The target is thioredoxin from Salibacterium salarium.

Target sequence: MNEIDSDGFKNQSQGSTAVVFFYTPLCGTCKLAQQMMEHVEKIYDGFLFYKANINQVPDVAKKEKIESVPCLKLYKNGQVMETIYAFHSIPSLLKKLHPSLKQFIKTNK

Starting binder sequence: NVFELIVDIVLEMGDDFDEALDILDDLFEYRYNRYAKAGDEEGIRELKYAYRDIVRKIKERFGVDQ

Predicted complex (target, then binder):
Amino acid sequence: MNEIDSDGFKNQSQGSTAVVFFYTPLCGTCKLAQQMMEHVEKIYDGFLFYKANINQVPDVAKKEKIESVPCLKLYKNGQVMETIYAFHSIPSLLKKLHPSLKQFIKTNK
Amino acid sequence: NVFELIVDIVLEMGDDFDEALDILDDLFEYRYNRYAKAGDEEGIRELKYAYRDIVRKIKERFGVDQ
């Protein structure tokens, strides 16, 4: 997953569909969640996955109301479609994400 | 590898054979289209073998004789 700053977040969250993973560097649970998200990124190869260190984008963290890390947000056409704080398993993540990602796959034909 | 991960996901997410197959088809259609655009014939061949193997596992999981 590519790191994104405040300007990149603004551009990517307002465009097509993108997934943004919010974290901090010394967060142990974020490291485990990031490993799960790297697997999810492989499944949806070529889909837009980004990570954001909330210490480097405090304006984004405040605007997006990030209450804790790790946090995952799915954006579609400038709207938040999913907000996920629980990283229990890859299948549980995909149950929440796949309905929206499926629509992107179909419309991106 | 990613295909082993896809097997686990499809079998856990699908409540029956038809749903599991639908999820598999969604994931494979996306990946197939990317390989086709890139002209990645080895990737397409790999997808075809993986698809057959995963469908067999879905049939075994749900007791479908097809």

All structures and outcomes here are computed predictions, and experiments might show something different.

What do L27F and Y30L do to the starting binder? They bring a predicted gain, and the pair becomes the best design so far. In the binder's second helix, Phe27 lies against the target's Ile43, Tyr44 and His98, as leucine did, and its ring may fill that space better. Leu30 gives up tyrosine's backbone hydrogen bonds to target Asp45 and Phe47 and nestles against Tyr44, Phe47 and Ile105, while binder Arg31 gains a salt bridge to Asp45. Nonpolar packing seems to suit this patch, though neither mutation is tested alone.

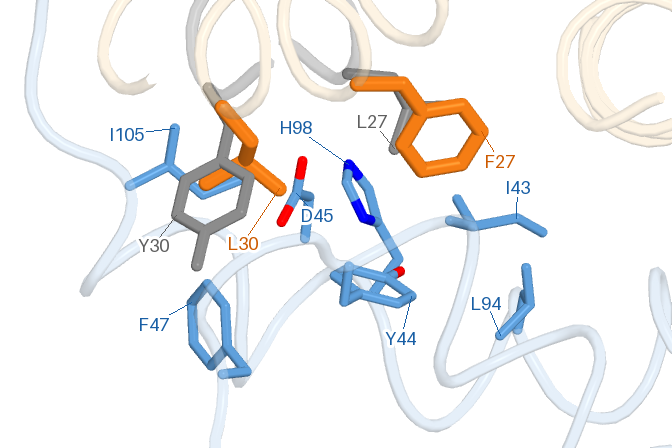
Y30L and L27F near target Ile43, Tyr44, Phe47, His98 and Ile105, with old side chains gray, new ones orange and target residues blue. Each close-up shows one of several predicted models, with close polar atoms joined by dashes; only those that persist from model to model count as bonds in the text.

How does the binder fare with F27Q and E29W? It comes out far behind in the prediction, with no reliable placement on the target. Gln27 puts a polar amide where phenylalanine covered target Ile43 and Tyr44. Trp29 replaces a glutamate that ran along target residues 105 to 108 and hydrogen-bonded to the Asn108 backbone. Either mutation could be responsible.

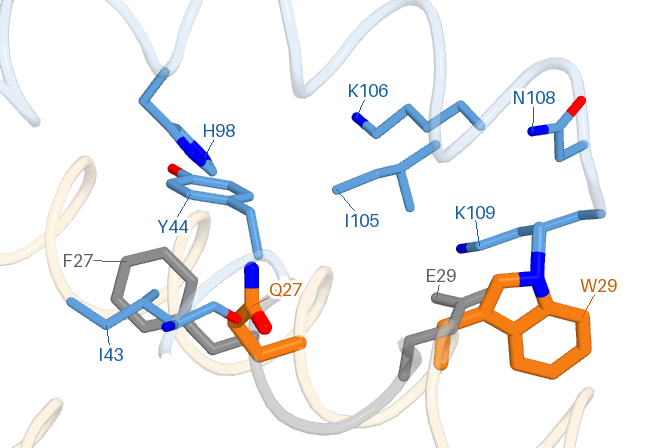
E29W and F27Q near target Ile43, Tyr44, His98, Ile105 and Asn108.

What follows from L5T, F27H and R31K? A large predicted loss, and no convincing complex. Leu5, in the binder's first helix, rested on target His39 and Ile43, and threonine is shorter and more polar. His27 keeps a ring but is less hydrophobic. Lys31 keeps the charge, yet may be unable to reach both the Lys42 backbone and Asp45 of the target as arginine did.

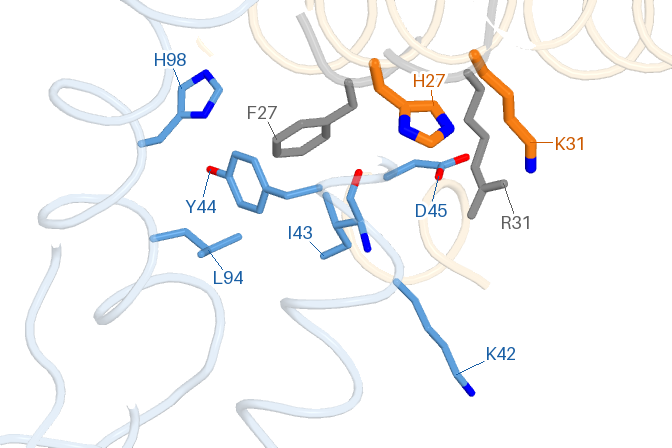
F27H and R31K, laid onto the earlier design's pose, near target Lys42, Ile43, Tyr44, Asp45 and His98.

And if the mutations are V2E, D26N and Y32H? The variant is a much poorer predicted binder whose position is uncertain. Binder Val2 touched target Lys42, while Asp26 hydrogen-bonded to His98 and paired with Lys102. Neutral asparagine cannot form that salt bridge, which may matter. Binder Tyr32 had no lasting contact, so any effect there is probably indirect.

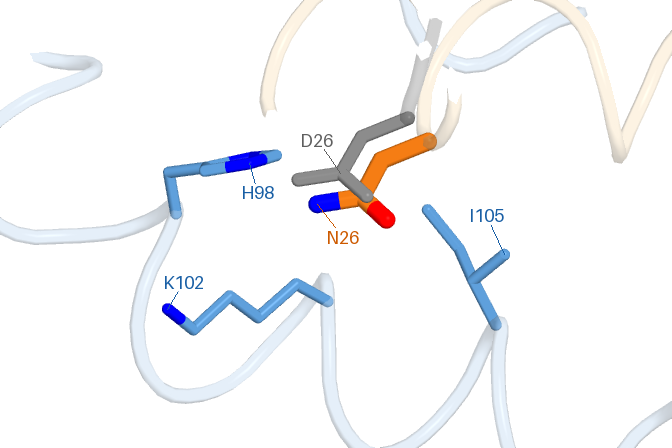
D26N beside target His98, Lys102 and Ile105.

Where do L5W and D26F leave the design? Far behind in the prediction, without a trustworthy pose. Tryptophan may crowd the spot by target His39 and Ile43 that leucine occupied. Phe26 can reproduce neither aspartate's hydrogen bond to target His98 nor its charge pairing with Lys102, so added hydrophobic bulk may come at the cost of useful polar chemistry.

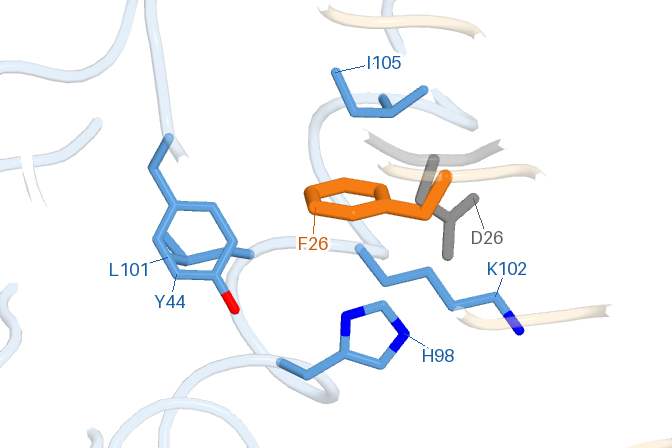
D26F among target Tyr44, His98, Leu101, Lys102 and Ile105.

What comes of D8E, L30Y and Y32F? This step gives a predicted loss. Binder positions 8 and 32 make no stable contact before or after. Tyr30 regains a hydrogen bond to the target's Asp45 backbone and still touches Ile105, but loses leucine's packing on Tyr44 and Phe47. That looks like an unfavorable trade, although the other mutations may contribute.

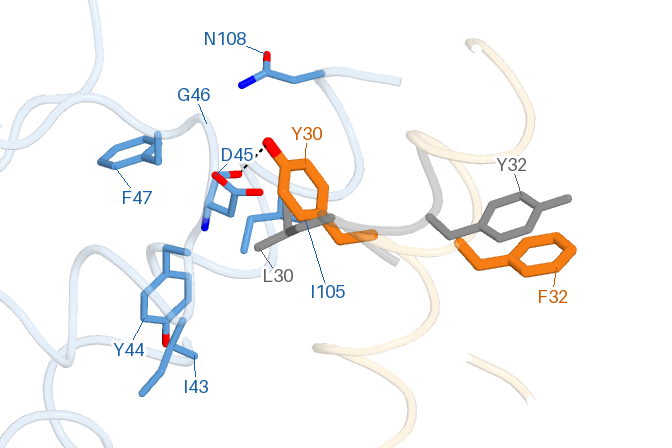
L30Y and Y32F, with target Tyr44, Asp45, Phe47 and Ile105.

How do E29D, L30P and Y32R compare with the best design so far? They come out behind in the prediction. The shorter Asp29 no longer reaches the target, and Arg32 makes no steady contact. Pro30 retains only target Ile105 of leucine's partners and, lacking a backbone NH, may distort the helix. Next door, binder Arg31 loses its salt bridge to target Asp45.

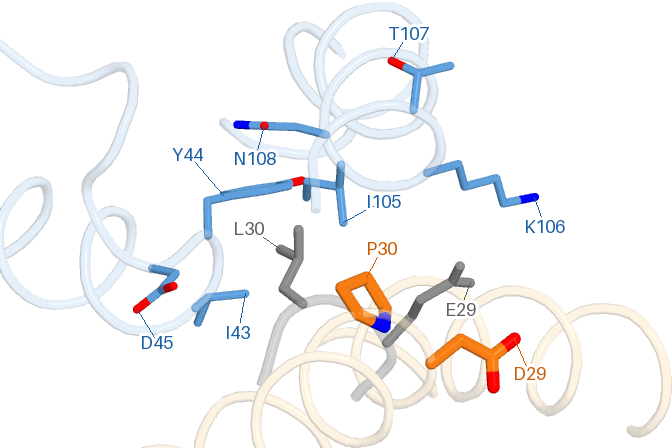
L30P and E29D near target Tyr44, Asp45 and residues 105 to 108.

What is the effect of L5A, M13K and L30F? The predicted loss is large, and no dependable pose emerges. Ala5 offers little to cover target Ile43. Lys13 brings a positive charge where methionine lay among target Pro91, Leu94, Lys95 and His98, already a basic neighborhood. Phe30 may fit leucine's niche poorly. These possible costs cannot be separated.

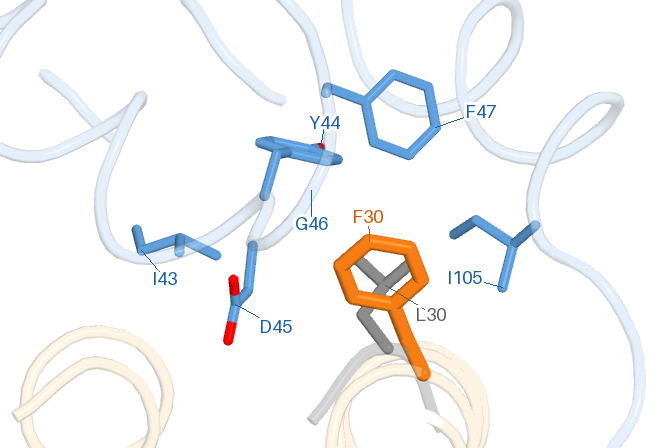
L30F, laid onto the earlier design's pose, near target Tyr44, Phe47 and Ile105.

What about L5I with D22S? The pair falls far behind in the prediction and cannot be placed with confidence. Isoleucine matches leucine in size but branches closer to the backbone, perhaps changing the fit against target His39 and Ile43. Ser22, in the binder's second helix, removes the charge that Asp22 paired with target Lys102.

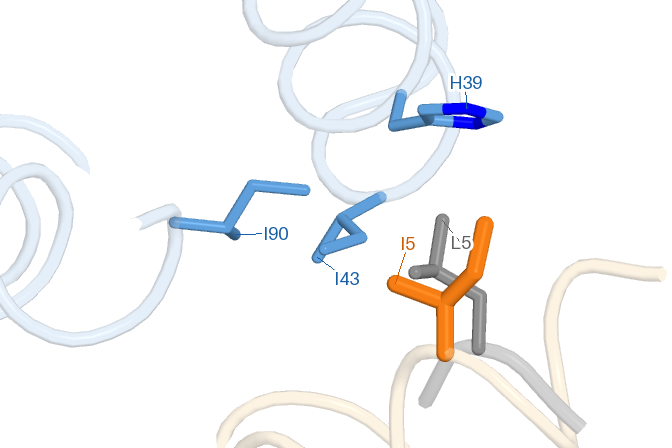
L5I beside target His39, Ile43 and Ile90.

How does the prediction respond to I6V and R31N? With a large loss and no settled binding position. Binder Ile6 only grazed target Ile43, whereas Arg31 hydrogen-bonded to the Lys42 backbone and formed a salt bridge with Asp45. Short, neutral asparagine is therefore the likelier cause, though Val6 could also alter the binder's own packing.

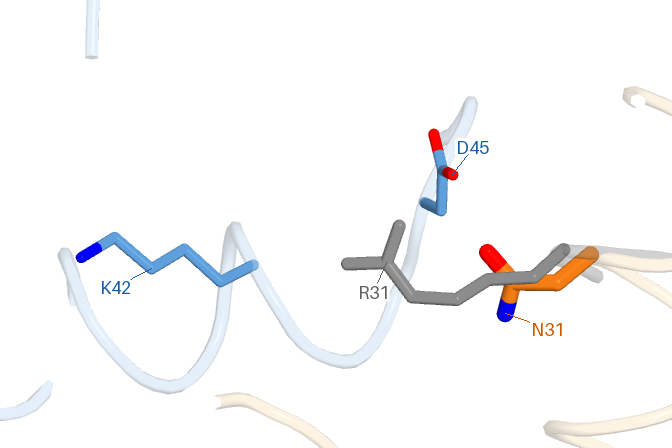
R31N, laid onto the earlier design's pose, near target Lys42 and Asp45.

What happens with I9V and E29L? They come out ahead in the prediction and form the best design so far. In the first helix, Val9 keeps target Ile90 but lets go of Ile43 and Leu94. Leu29 keeps only target Ile105, losing glutamate's hydrogen bond to Asn108. Leucine may be a better partner for that nonpolar side chain, but the shrinking contacts do not explain the gain.

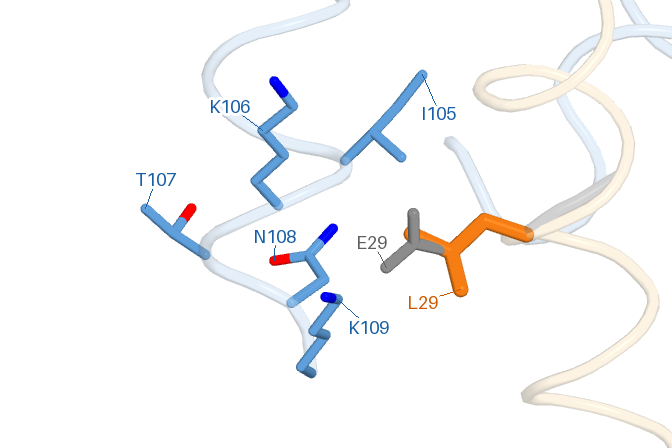
E29L beside target residues Ile105 to Lys109.

What do V2L and F3Y change? The prediction is essentially level, so neither is kept at this step. Near the start of the binder's first helix, Leu2 still touches target Lys42 and now reaches Ile43, with no evident benefit. Tyr3, like phenylalanine before it, has no persistent contact.

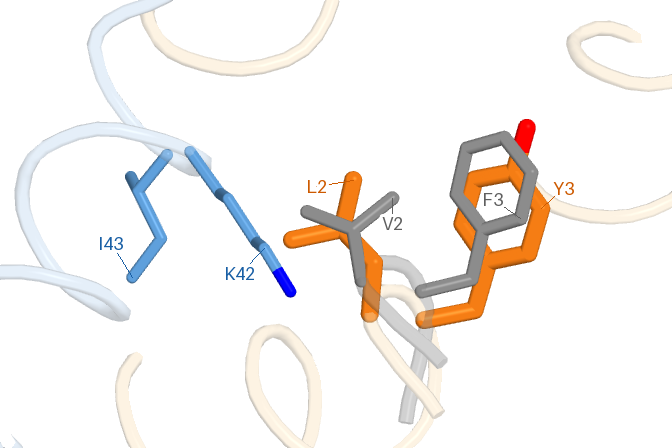
V2L and F3Y, with target Lys42 and Ile43.

How do V7A, K37R and A38E turn out? They yield a better predicted binder, and all are carried forward. None of these positions holds onto the target before or after, so contacts give no explanation. Alanine favors helices more than valine does, and Arg37 and Glu38 could aid the second helix, so an effect on the binder's fold is possible.

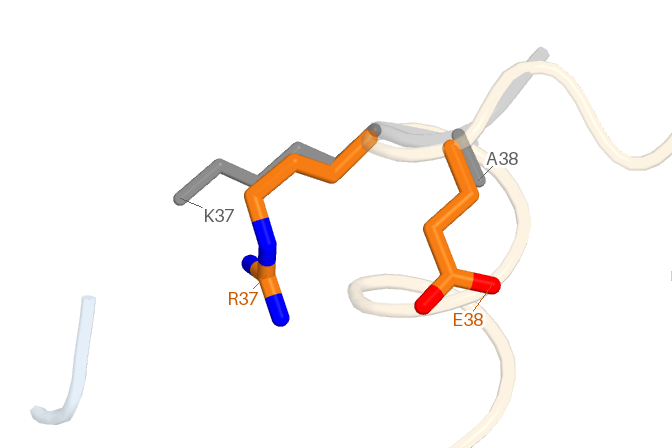
K37R and A38E, with no target residue close enough to be drawn.

What results from E12Q together with L30Y? A much poorer predicted binder. Gln12 rests on target Pro91 as glutamate did, although a negative charge is gone. Tyr30 again exchanges packing on target Tyr44 and Phe47 for a hydrogen bond to the Asp45 backbone. Seeing this exchange accompany a loss alongside different mutations strengthens the case for leucine.

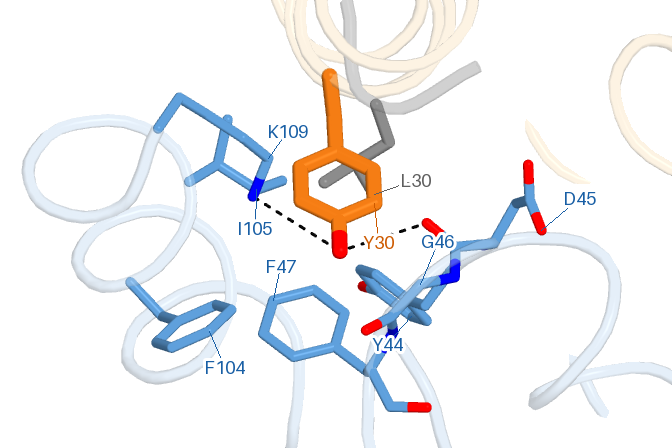
L30Y near target Tyr44, Asp45, Gly46, Phe47 and Ile105.

Where do M13L, I23L and D26G land? Far behind in the prediction. Leu13 keeps target Leu94 and Lys95 but misses Pro91 and His98, which methionine reached. Leu23 sits more firmly on target His98 than isoleucine did. Gly26, however, loses the hydrogen bond to that histidine, only brushes Ile105 and may loosen the helix. The losses at 13 and 26 plausibly outweigh the closer contact at 23.

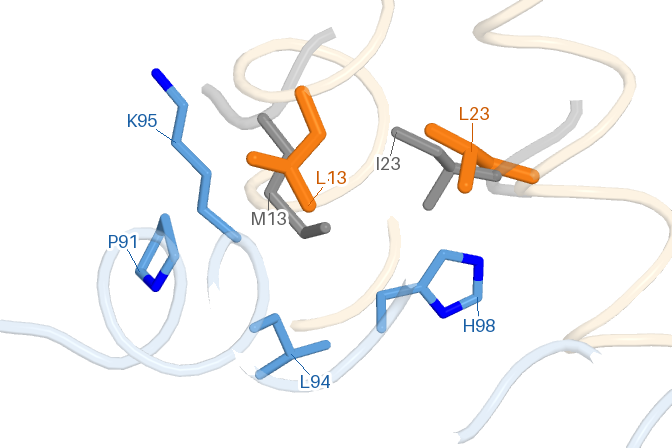
M13L and I23L near target Pro91, Leu94, Lys95 and His98.

What is the outcome of V2L, D8N and D65P? A predicted gain, and all are kept. Leu2 touches target Lys42 just as valine did, while Asn8 and Pro65, the latter in the binder's tail, form no steady contacts. Since V2L made no difference alongside F3Y, the others may be acting indirectly, but the contacts leave the cause open.

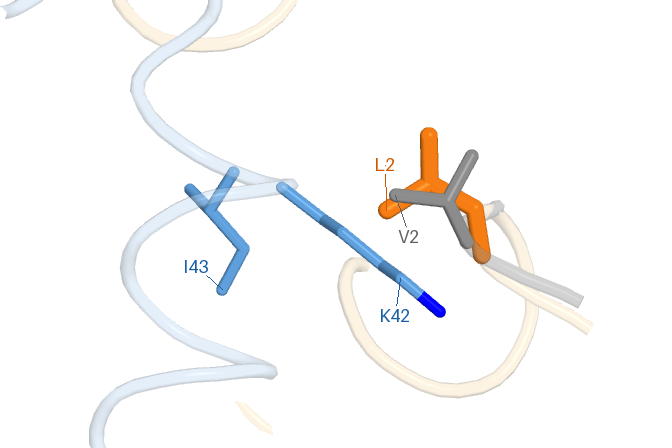
V2L beside target Lys42 and Ile43.

This last variant is the best overall, a far better predicted binder than the start, with a confidently modelled interface. It carries V2L, V7A, D8N, I9V, L27F, E29L, Y30L, K37R, A38E and D65P.

Final binder sequence: NLFELIANVVLEMGDDFDEALDILDDFFLLRYNRYAREGDEEGIRELKYAYRDIVRKIKERFGVPQ

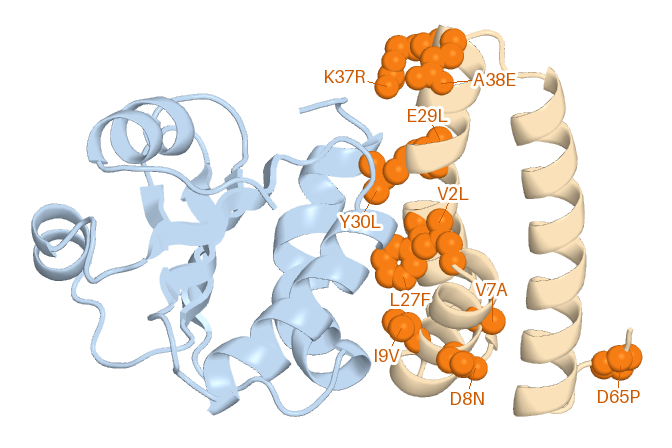
The final complex, with the target pale blue, the binder pale orange and side chains that differ from the start as orange spheres.

So what does this target want from a binder? The predictions favor a nonpolar center: binder Phe27 against target Ile43, Tyr44 and His98, Leu30 against Tyr44, Phe47 and Ile105, and Leu29 beside Ile105. From the first helix, they favor Leu5 on target His39 and Ile43, a compact Val9 on Ile90, and a long, flexible Met13 stretching from Pro91 to His98. Around this center they favor specific polar partners, with binder Asp26 hydrogen-bonding to target His98, Arg31 reaching the Lys42 backbone, and both Arg31 and Arg34 pairing with Asp45.

The predictions go against designs with polar residues at binder position 27, aromatics or proline at 30, or the replacements tried for Leu5, Met13, Asp26 and Arg31. Because these mutations always came with others, each preference is an inference. Additional contacts do not guarantee a predicted gain, and positions away from the interface can matter too.